The target was a DUF1311 domain-containing protein from Betaproteobacteria, or possibly one domain of it. Its binding site combined a short stretch of helix with neighbouring strands and loops.

Target sequence: MRKLLLSLLMLPMISFASDSLDMSNLKCGKLQIYSSTTLQEVQDSCLIRRQYPHTKAIAETKQDFDWIDRFPKLYEVQLFATTPAKNNLVRCDFESQDPKAALVGCR

Starting minibinder, 90 residues: QSLKDYFYRFQEAVIDYVEGGKSENLARAARDLSDKVNEVMKEIEDEETRRDAEEALESLREILKIKDDPSPETISRILELYTEVKKKLQ

The binder initially met this site with its first and fourth helices. Its Val14, Ile15, Val18, Leu79 and Tyr82 covered a hydrophobic patch formed by the target's Leu47 and Phe80. Around them, binder Glu19, Glu80 and Glu84 formed salt bridges with target Arg49, Lys27 and Lys30, respectively. All structures and changes in binding were computed, and none was checked by measurement.

## Step 1: Positions 15 and 80

Ile15→Trp + Glu80→Ser came out behind the starting design in the prediction and was dropped. On helix 1, tryptophan kept isoleucine's partners, reached the target's Ile48, Leu79 and Leu89, and hydrogen-bonded to the Ile48 backbone. On helix 4, serine gave up the salt bridge to target Lys27. The binder also shifted, and its Glu19 no longer rested against target Arg49 and Phe80. Either edit could have been responsible.

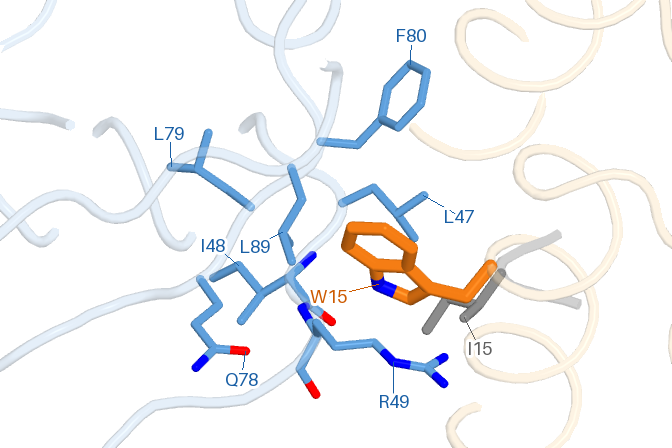
Ile15→Trp, with the old side chain in gray, the new one in orange, and target residues including Leu47, Ile48, Arg49 and Phe80 in blue. These views use one predicted model apiece and draw its polar contacts as dashes; only those that persist from model to model count as bonds in the text.

## Step 2: Positions 79 and 83

Leu79→Phe + Thr83→Asn was predicted to be very harmful. On helix 4, leucine had lain against the target's Leu47 and Phe80, while threonine had hydrogen-bonded to the backbone of its Ser45. The edited binder could not be placed reliably, so crowding by the larger ring remained only a guess.

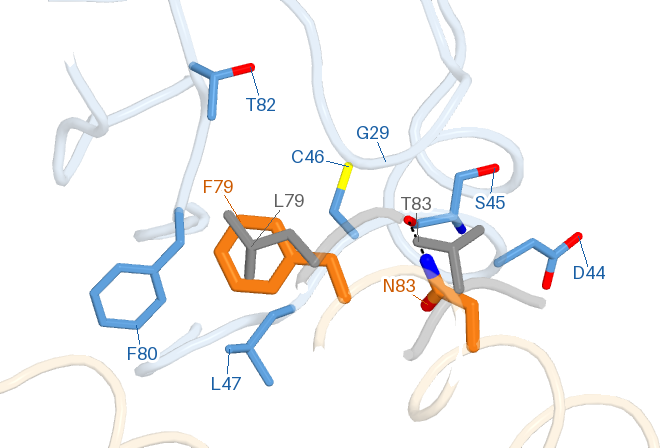
Leu79→Phe + Thr83→Asn, shown with target Ser45, Leu47 and Phe80.

## Step 3: Position 90

Gln90→Met was predicted to be harmless, but brought no advantage. At the binder's tail, glutamine had only grazed target Asp44, and methionine found no lasting partner. The starting design remained the current lead.

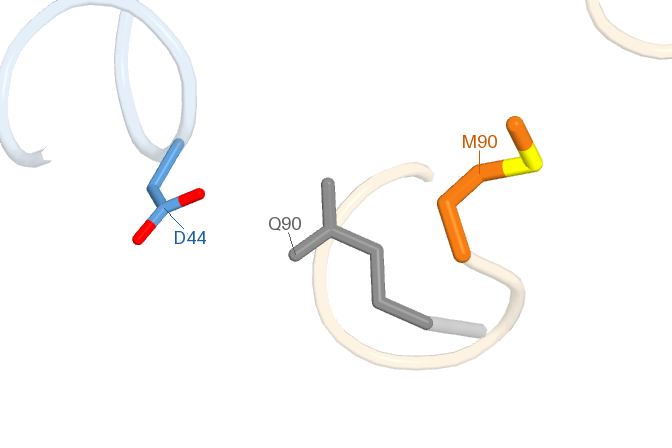
Gln90→Met, shown with target Asp44.

## Step 4: Position 84

Glu84→Asp came out ahead in the prediction and gave a new current lead. The shorter acid on helix 4 kept both its packing and its salt bridge with target Lys30, and binder Lys87 gained a hydrogen bond to target Ser45. Holding the same charge on a shorter tether may have let this end of the helix settle more favorably.

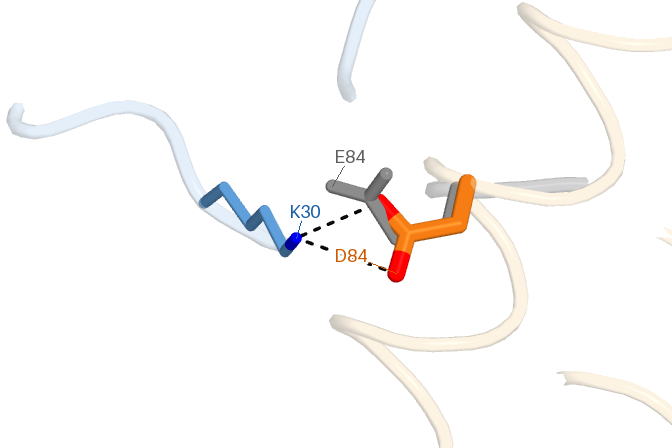
Glu84→Asp, shown with target Lys30.

## Step 5: Positions 79 and 82

With Leu79→Lys + Tyr82→Phe, the design came out far behind in the prediction. Both original side chains had touched target Leu47, and the variant had no dependable modelled placement. Putting a charge on a hydrophobic patch was a plausible cause, although tyrosine's hydroxyl disappeared at the same time.

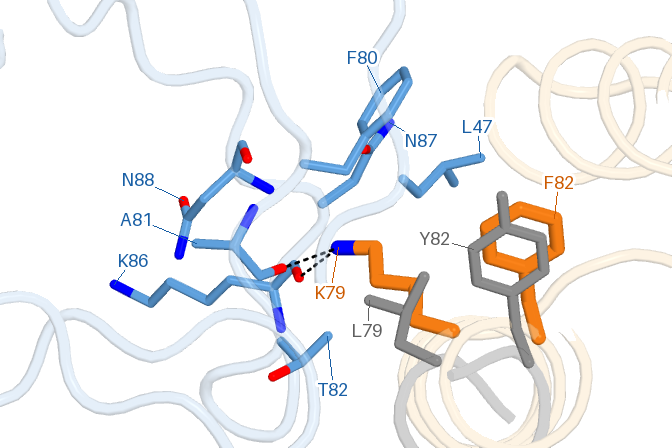
Leu79→Lys + Tyr82→Phe, with target residues including Leu47, Phe80 and Thr82.

## Step 6: Positions 14 and 72

Val14→Thr + Pro72→Asp was predicted to be helpful, and both edits joined the current lead. On helix 1, threonine, which resembles valine in shape, stayed against target Leu47. Early in helix 4, proline had scarcely reached target Asn87, whereas the aspartate hydrogen-bonded to it through its own backbone. Further along, binder Tyr82, Thr83 and Lys87 gained packing against target Cys46, Lys30 and Asp44, respectively. Replacing proline frees a backbone NH, which may have mattered, but neither edit was tried alone.

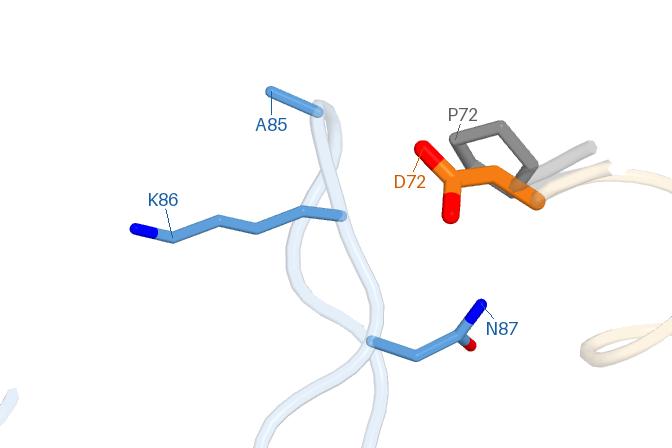
Pro72→Asp, shown with target Ala85, Lys86 and Asn87.

## Step 7: Positions 82 and 87

Tyr82→Phe + Lys87→Glu came out about level in the prediction and was not kept. Phenylalanine preserved the ring's contacts with target Cys46 and Leu47, suggesting that the hydroxyl was dispensable. Glutamate, like lysine, hydrogen-bonded to target Ser45. It lost touch with target Asp44, but binder Gln90 picked up that residue, perhaps compensating.

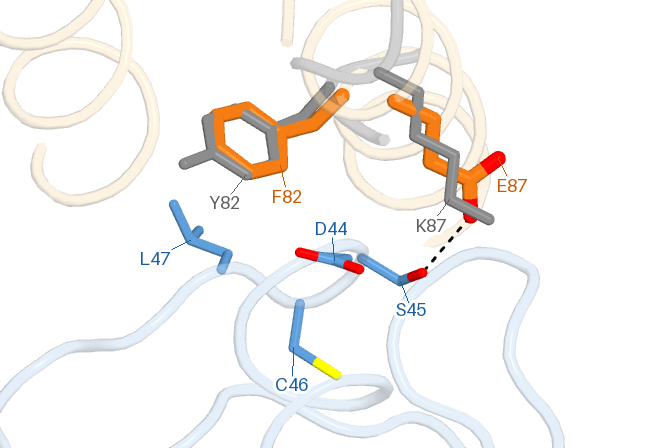
Tyr82→Phe + Lys87→Glu, with the target stretch from Asp44 to Leu47.

## Step 8: Positions 79 and 82

Leu79→Lys + Tyr82→Phe, now made on the updated current lead, was predicted to be harmful, though less so than in step 5. Lysine left the target's Leu47 and Phe80 and hydrogen-bonded to the backbones of its Ala81 and Ala85. Phenylalanine held on to target Leu47 but lost Cys46, and binder Glu80 lost its salt bridge to target Lys27. Since phenylalanine had been tolerated in step 7, lysine was the likelier culprit, its polar bonds apparently a poor trade for hydrophobic cover.

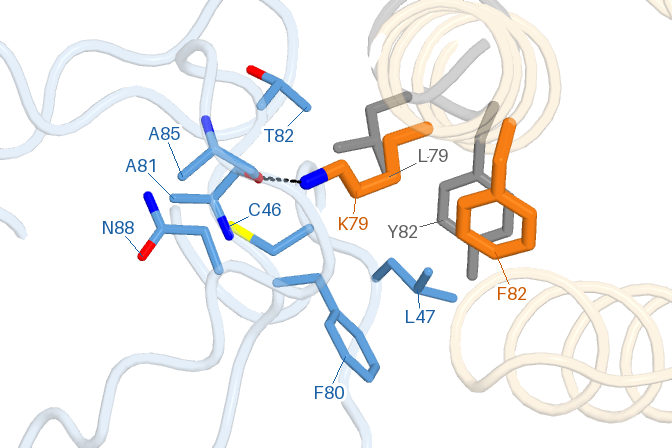
Leu79→Lys + Tyr82→Phe, shown with target Leu47, Phe80, Ala81 and Ala85.

## Step 9: Position 82

On its own, Tyr82→Lys was predicted to be severely harmful. The ring had rested on target Cys46 and Leu47, and without it no trustworthy arrangement of the complex emerged. A flexible, charged chain probably could not replace a broad aromatic face on that nonpolar surface.

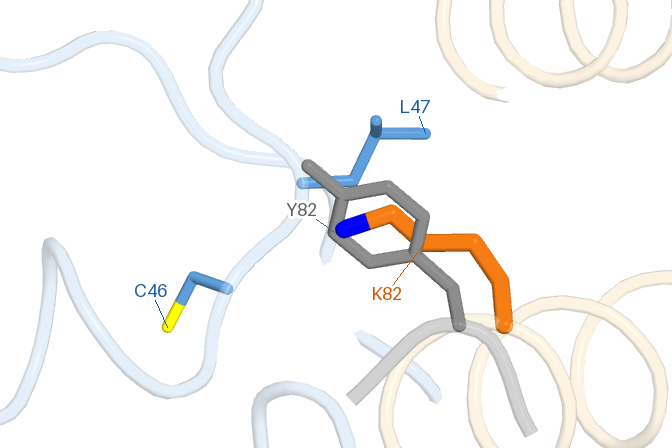
Tyr82→Lys, shown with target Cys46 and Leu47.

## Step 10: Position 19

Glu19→Met was predicted to be harmless, with no gain to carry forward. On helix 1, methionine still lay against target Arg49 and Phe80 but could not form the salt bridge to the arginine. Binder Thr83 also lost its packing with target Lys30. Either the bridge contributed little, as is common near solvent, or nonpolar contact made up for it.

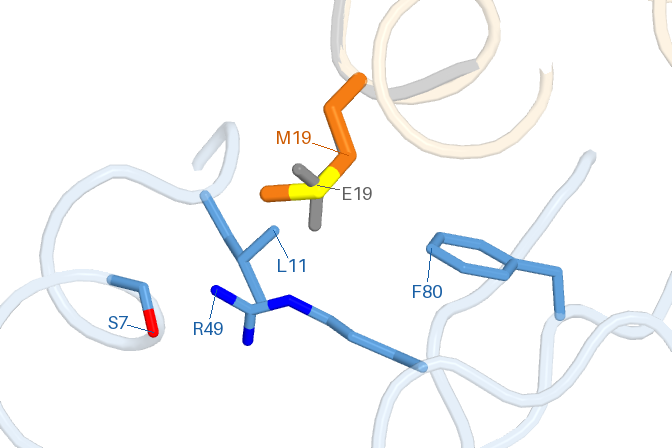
Glu19→Met with target Arg49 and Phe80, the old binder superimposed on the new pose.

## Step 11: Positions 79 and 82

Leu79→Glu + Tyr82→Arg came out far behind the current lead in the prediction. Glutamate exchanged the target's Leu47 and Phe80 for a hydrogen bond to its Asn87. Arginine still touched target Leu47 and bonded to the Cys46 backbone, but binder Thr83, Asp84 and Lys86 each lost packing. Charged groups again seemed ill suited to the patch, even when they found polar partners nearby.

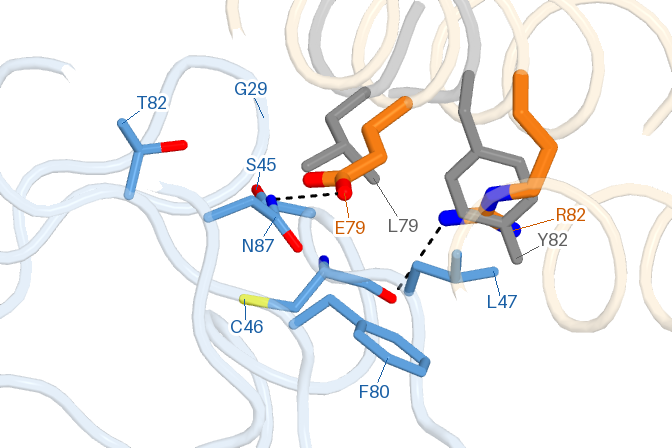
Leu79→Glu + Tyr82→Arg, shown with target Cys46, Leu47, Phe80 and Asn87.

## Step 12: Positions 79 and 80

The pair Leu79→Glu + Glu80→Met was predicted to be very harmful. The new glutamate touched target Phe80 and bonded to Asn87, but lost Leu47. Methionine lay along target Gly29 and Lys30 without the former salt bridge to Lys27, and binder Thr83 lost its bond to the target's Ser45 backbone. Each edit removed a well-matched interaction, so the blame could not be divided.

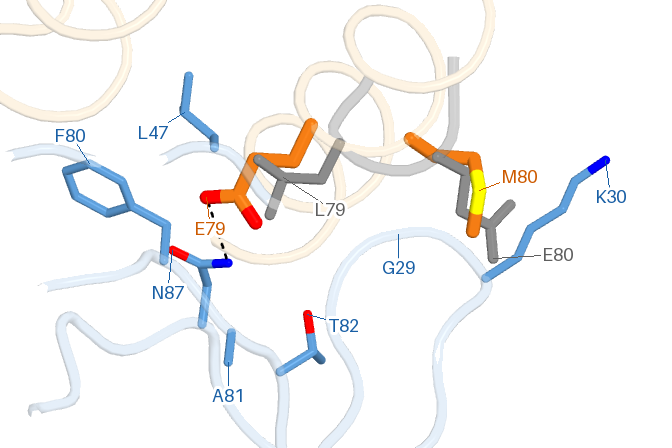
Leu79→Glu + Glu80→Met, shown with target Gly29, Lys30, Leu47, Phe80 and Asn87.

## Step 13: Positions 44 and 87

Ile44→Leu + Lys87→Arg came out ahead in the prediction, and both edits were kept. Binder position 44, in a loop, had no stable contact with the target before or after. Arginine retained lysine's hydrogen bond to target Ser45 but not its packing against Asp44 and Ser45. Elsewhere, binder Ser76 gained a hydrogen bond to target Asn87, while binder Arg77 came near target Lys30, a potentially repulsive pairing. These mixed changes did not clearly explain the gain.

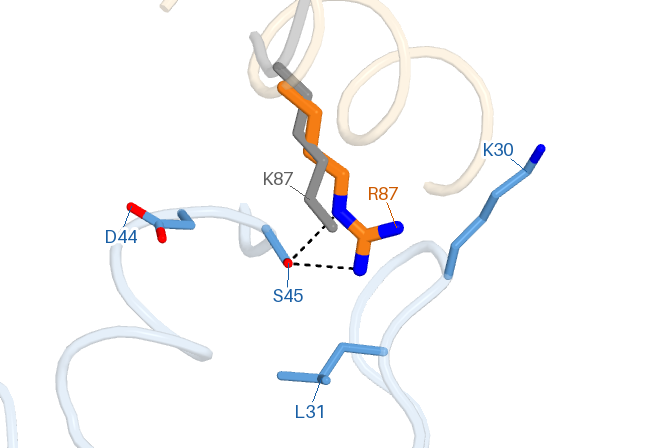
Lys87→Arg, shown with target Lys30, Leu31, Asp44 and Ser45.

## Step 14: Position 86

Lys86→Tyr left the design far behind in the prediction. Near the end of helix 4, lysine had hydrogen-bonded to the backbones of target Gln43 and Cys46. Tyrosine kept contact with target Asp44 and bonded to it, but lost both backbone bonds. Lysine's flexible, positively charged tip can serve several carbonyl oxygens at once, which a rigid phenol probably could not reproduce.

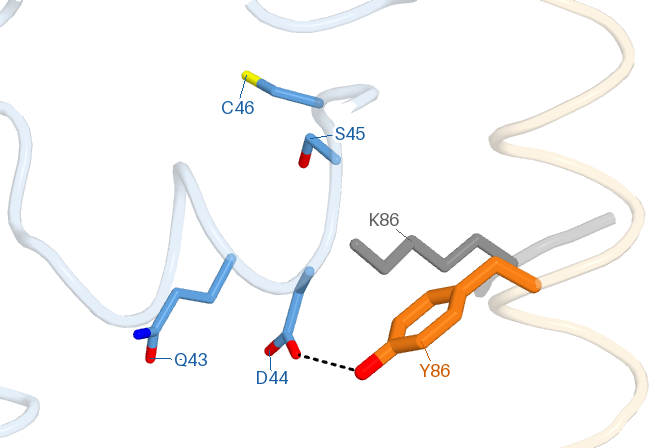
Lys86→Tyr, with the target stretch from Gln43 to Cys46.

## Step 15: Positions 38 and 83

Asn38→Arg + Thr83→Ser was predicted to be harmless, and the current lead stayed unchanged. Position 38, on helix 2, made no persistent target contact with either side chain. Serine kept the hydrogen bond to the target's Ser45 backbone, while giving up its Lys30 and touching Gly29. A small hydroxyl-bearing side chain appeared sufficient here.

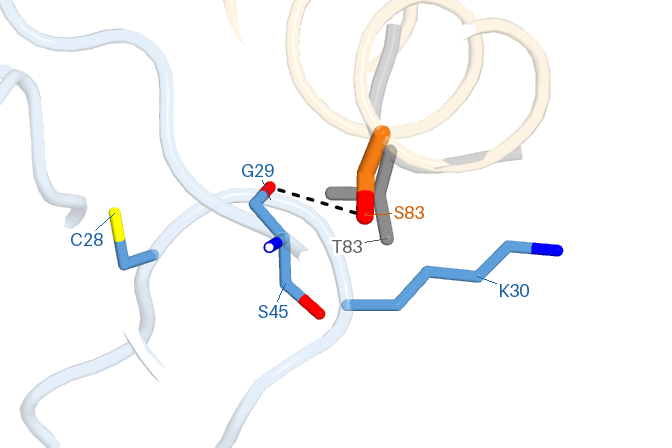
Thr83→Ser, shown with target Cys28, Gly29, Lys30 and Ser45.

## Step 16: Position 79

Leu79→Gln was predicted to be harmful and was discarded. Glutamine abandoned target Leu47 and Phe80 to hydrogen-bond with target Asn87, and binder Asp72 and Ser76 lost their own bonds to that residue. This single edit suggested that even an uncharged polar group was a poor substitute for leucine.

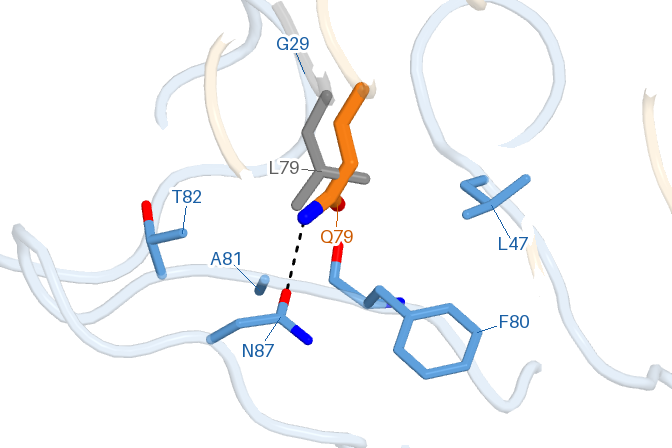
Leu79→Gln, shown with target Leu47, Phe80 and Asn87.

## The resulting design

The best design came from step 13 and stood far ahead of the start in the prediction, with a confidently modelled interface. It carried Val14→Thr + Ile44→Leu + Pro72→Asp + Glu84→Asp + Lys87→Arg.

Final sequence: QSLKDYFYRFQEATIDYVEGGKSENLARAARDLSDKVNEVMKELEDEETRRDAEEALESLREILKIKDDPSDETISRILELYTDVKRKLQ

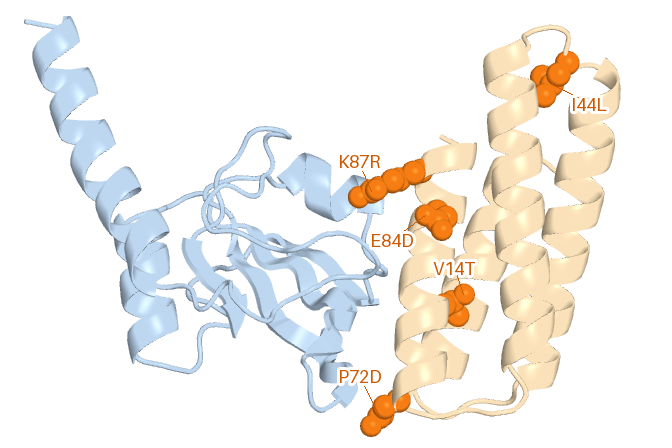
The final complex, with the target in pale blue, the binder in pale orange, and side chains that differ from the start as orange spheres.

## What this target wanted

Above all, the predictions favored nonpolar cover for the target's Leu47 and Phe80. That meant leucine at binder position 79 and an aromatic ring at 82, supported by compact side chains at 14, 15 and 18.

Around that centre, they favored polar groups that reached the target's backbone: lysine at binder position 86 and a small hydroxyl side chain at 83. Aspartate was preferred to glutamate at 84, opposite target Lys30. Binder Thr14 with Asp72, and Leu44 with Arg87, were supported only as pairs. An acid at 80, facing target Lys27, seemed worth keeping, though it was never edited alone, whereas positions 19 and 90 tolerated methionine.

The predictions argued against charged or polar side chains at binder position 79, positive charge at 82, and tyrosine at 86. Larger aromatics at 15 and 79 also fared poorly, though only in paired edits. New hydrogen bonds at the rim did not make up for uncovering the hydrophobic centre in any of these models.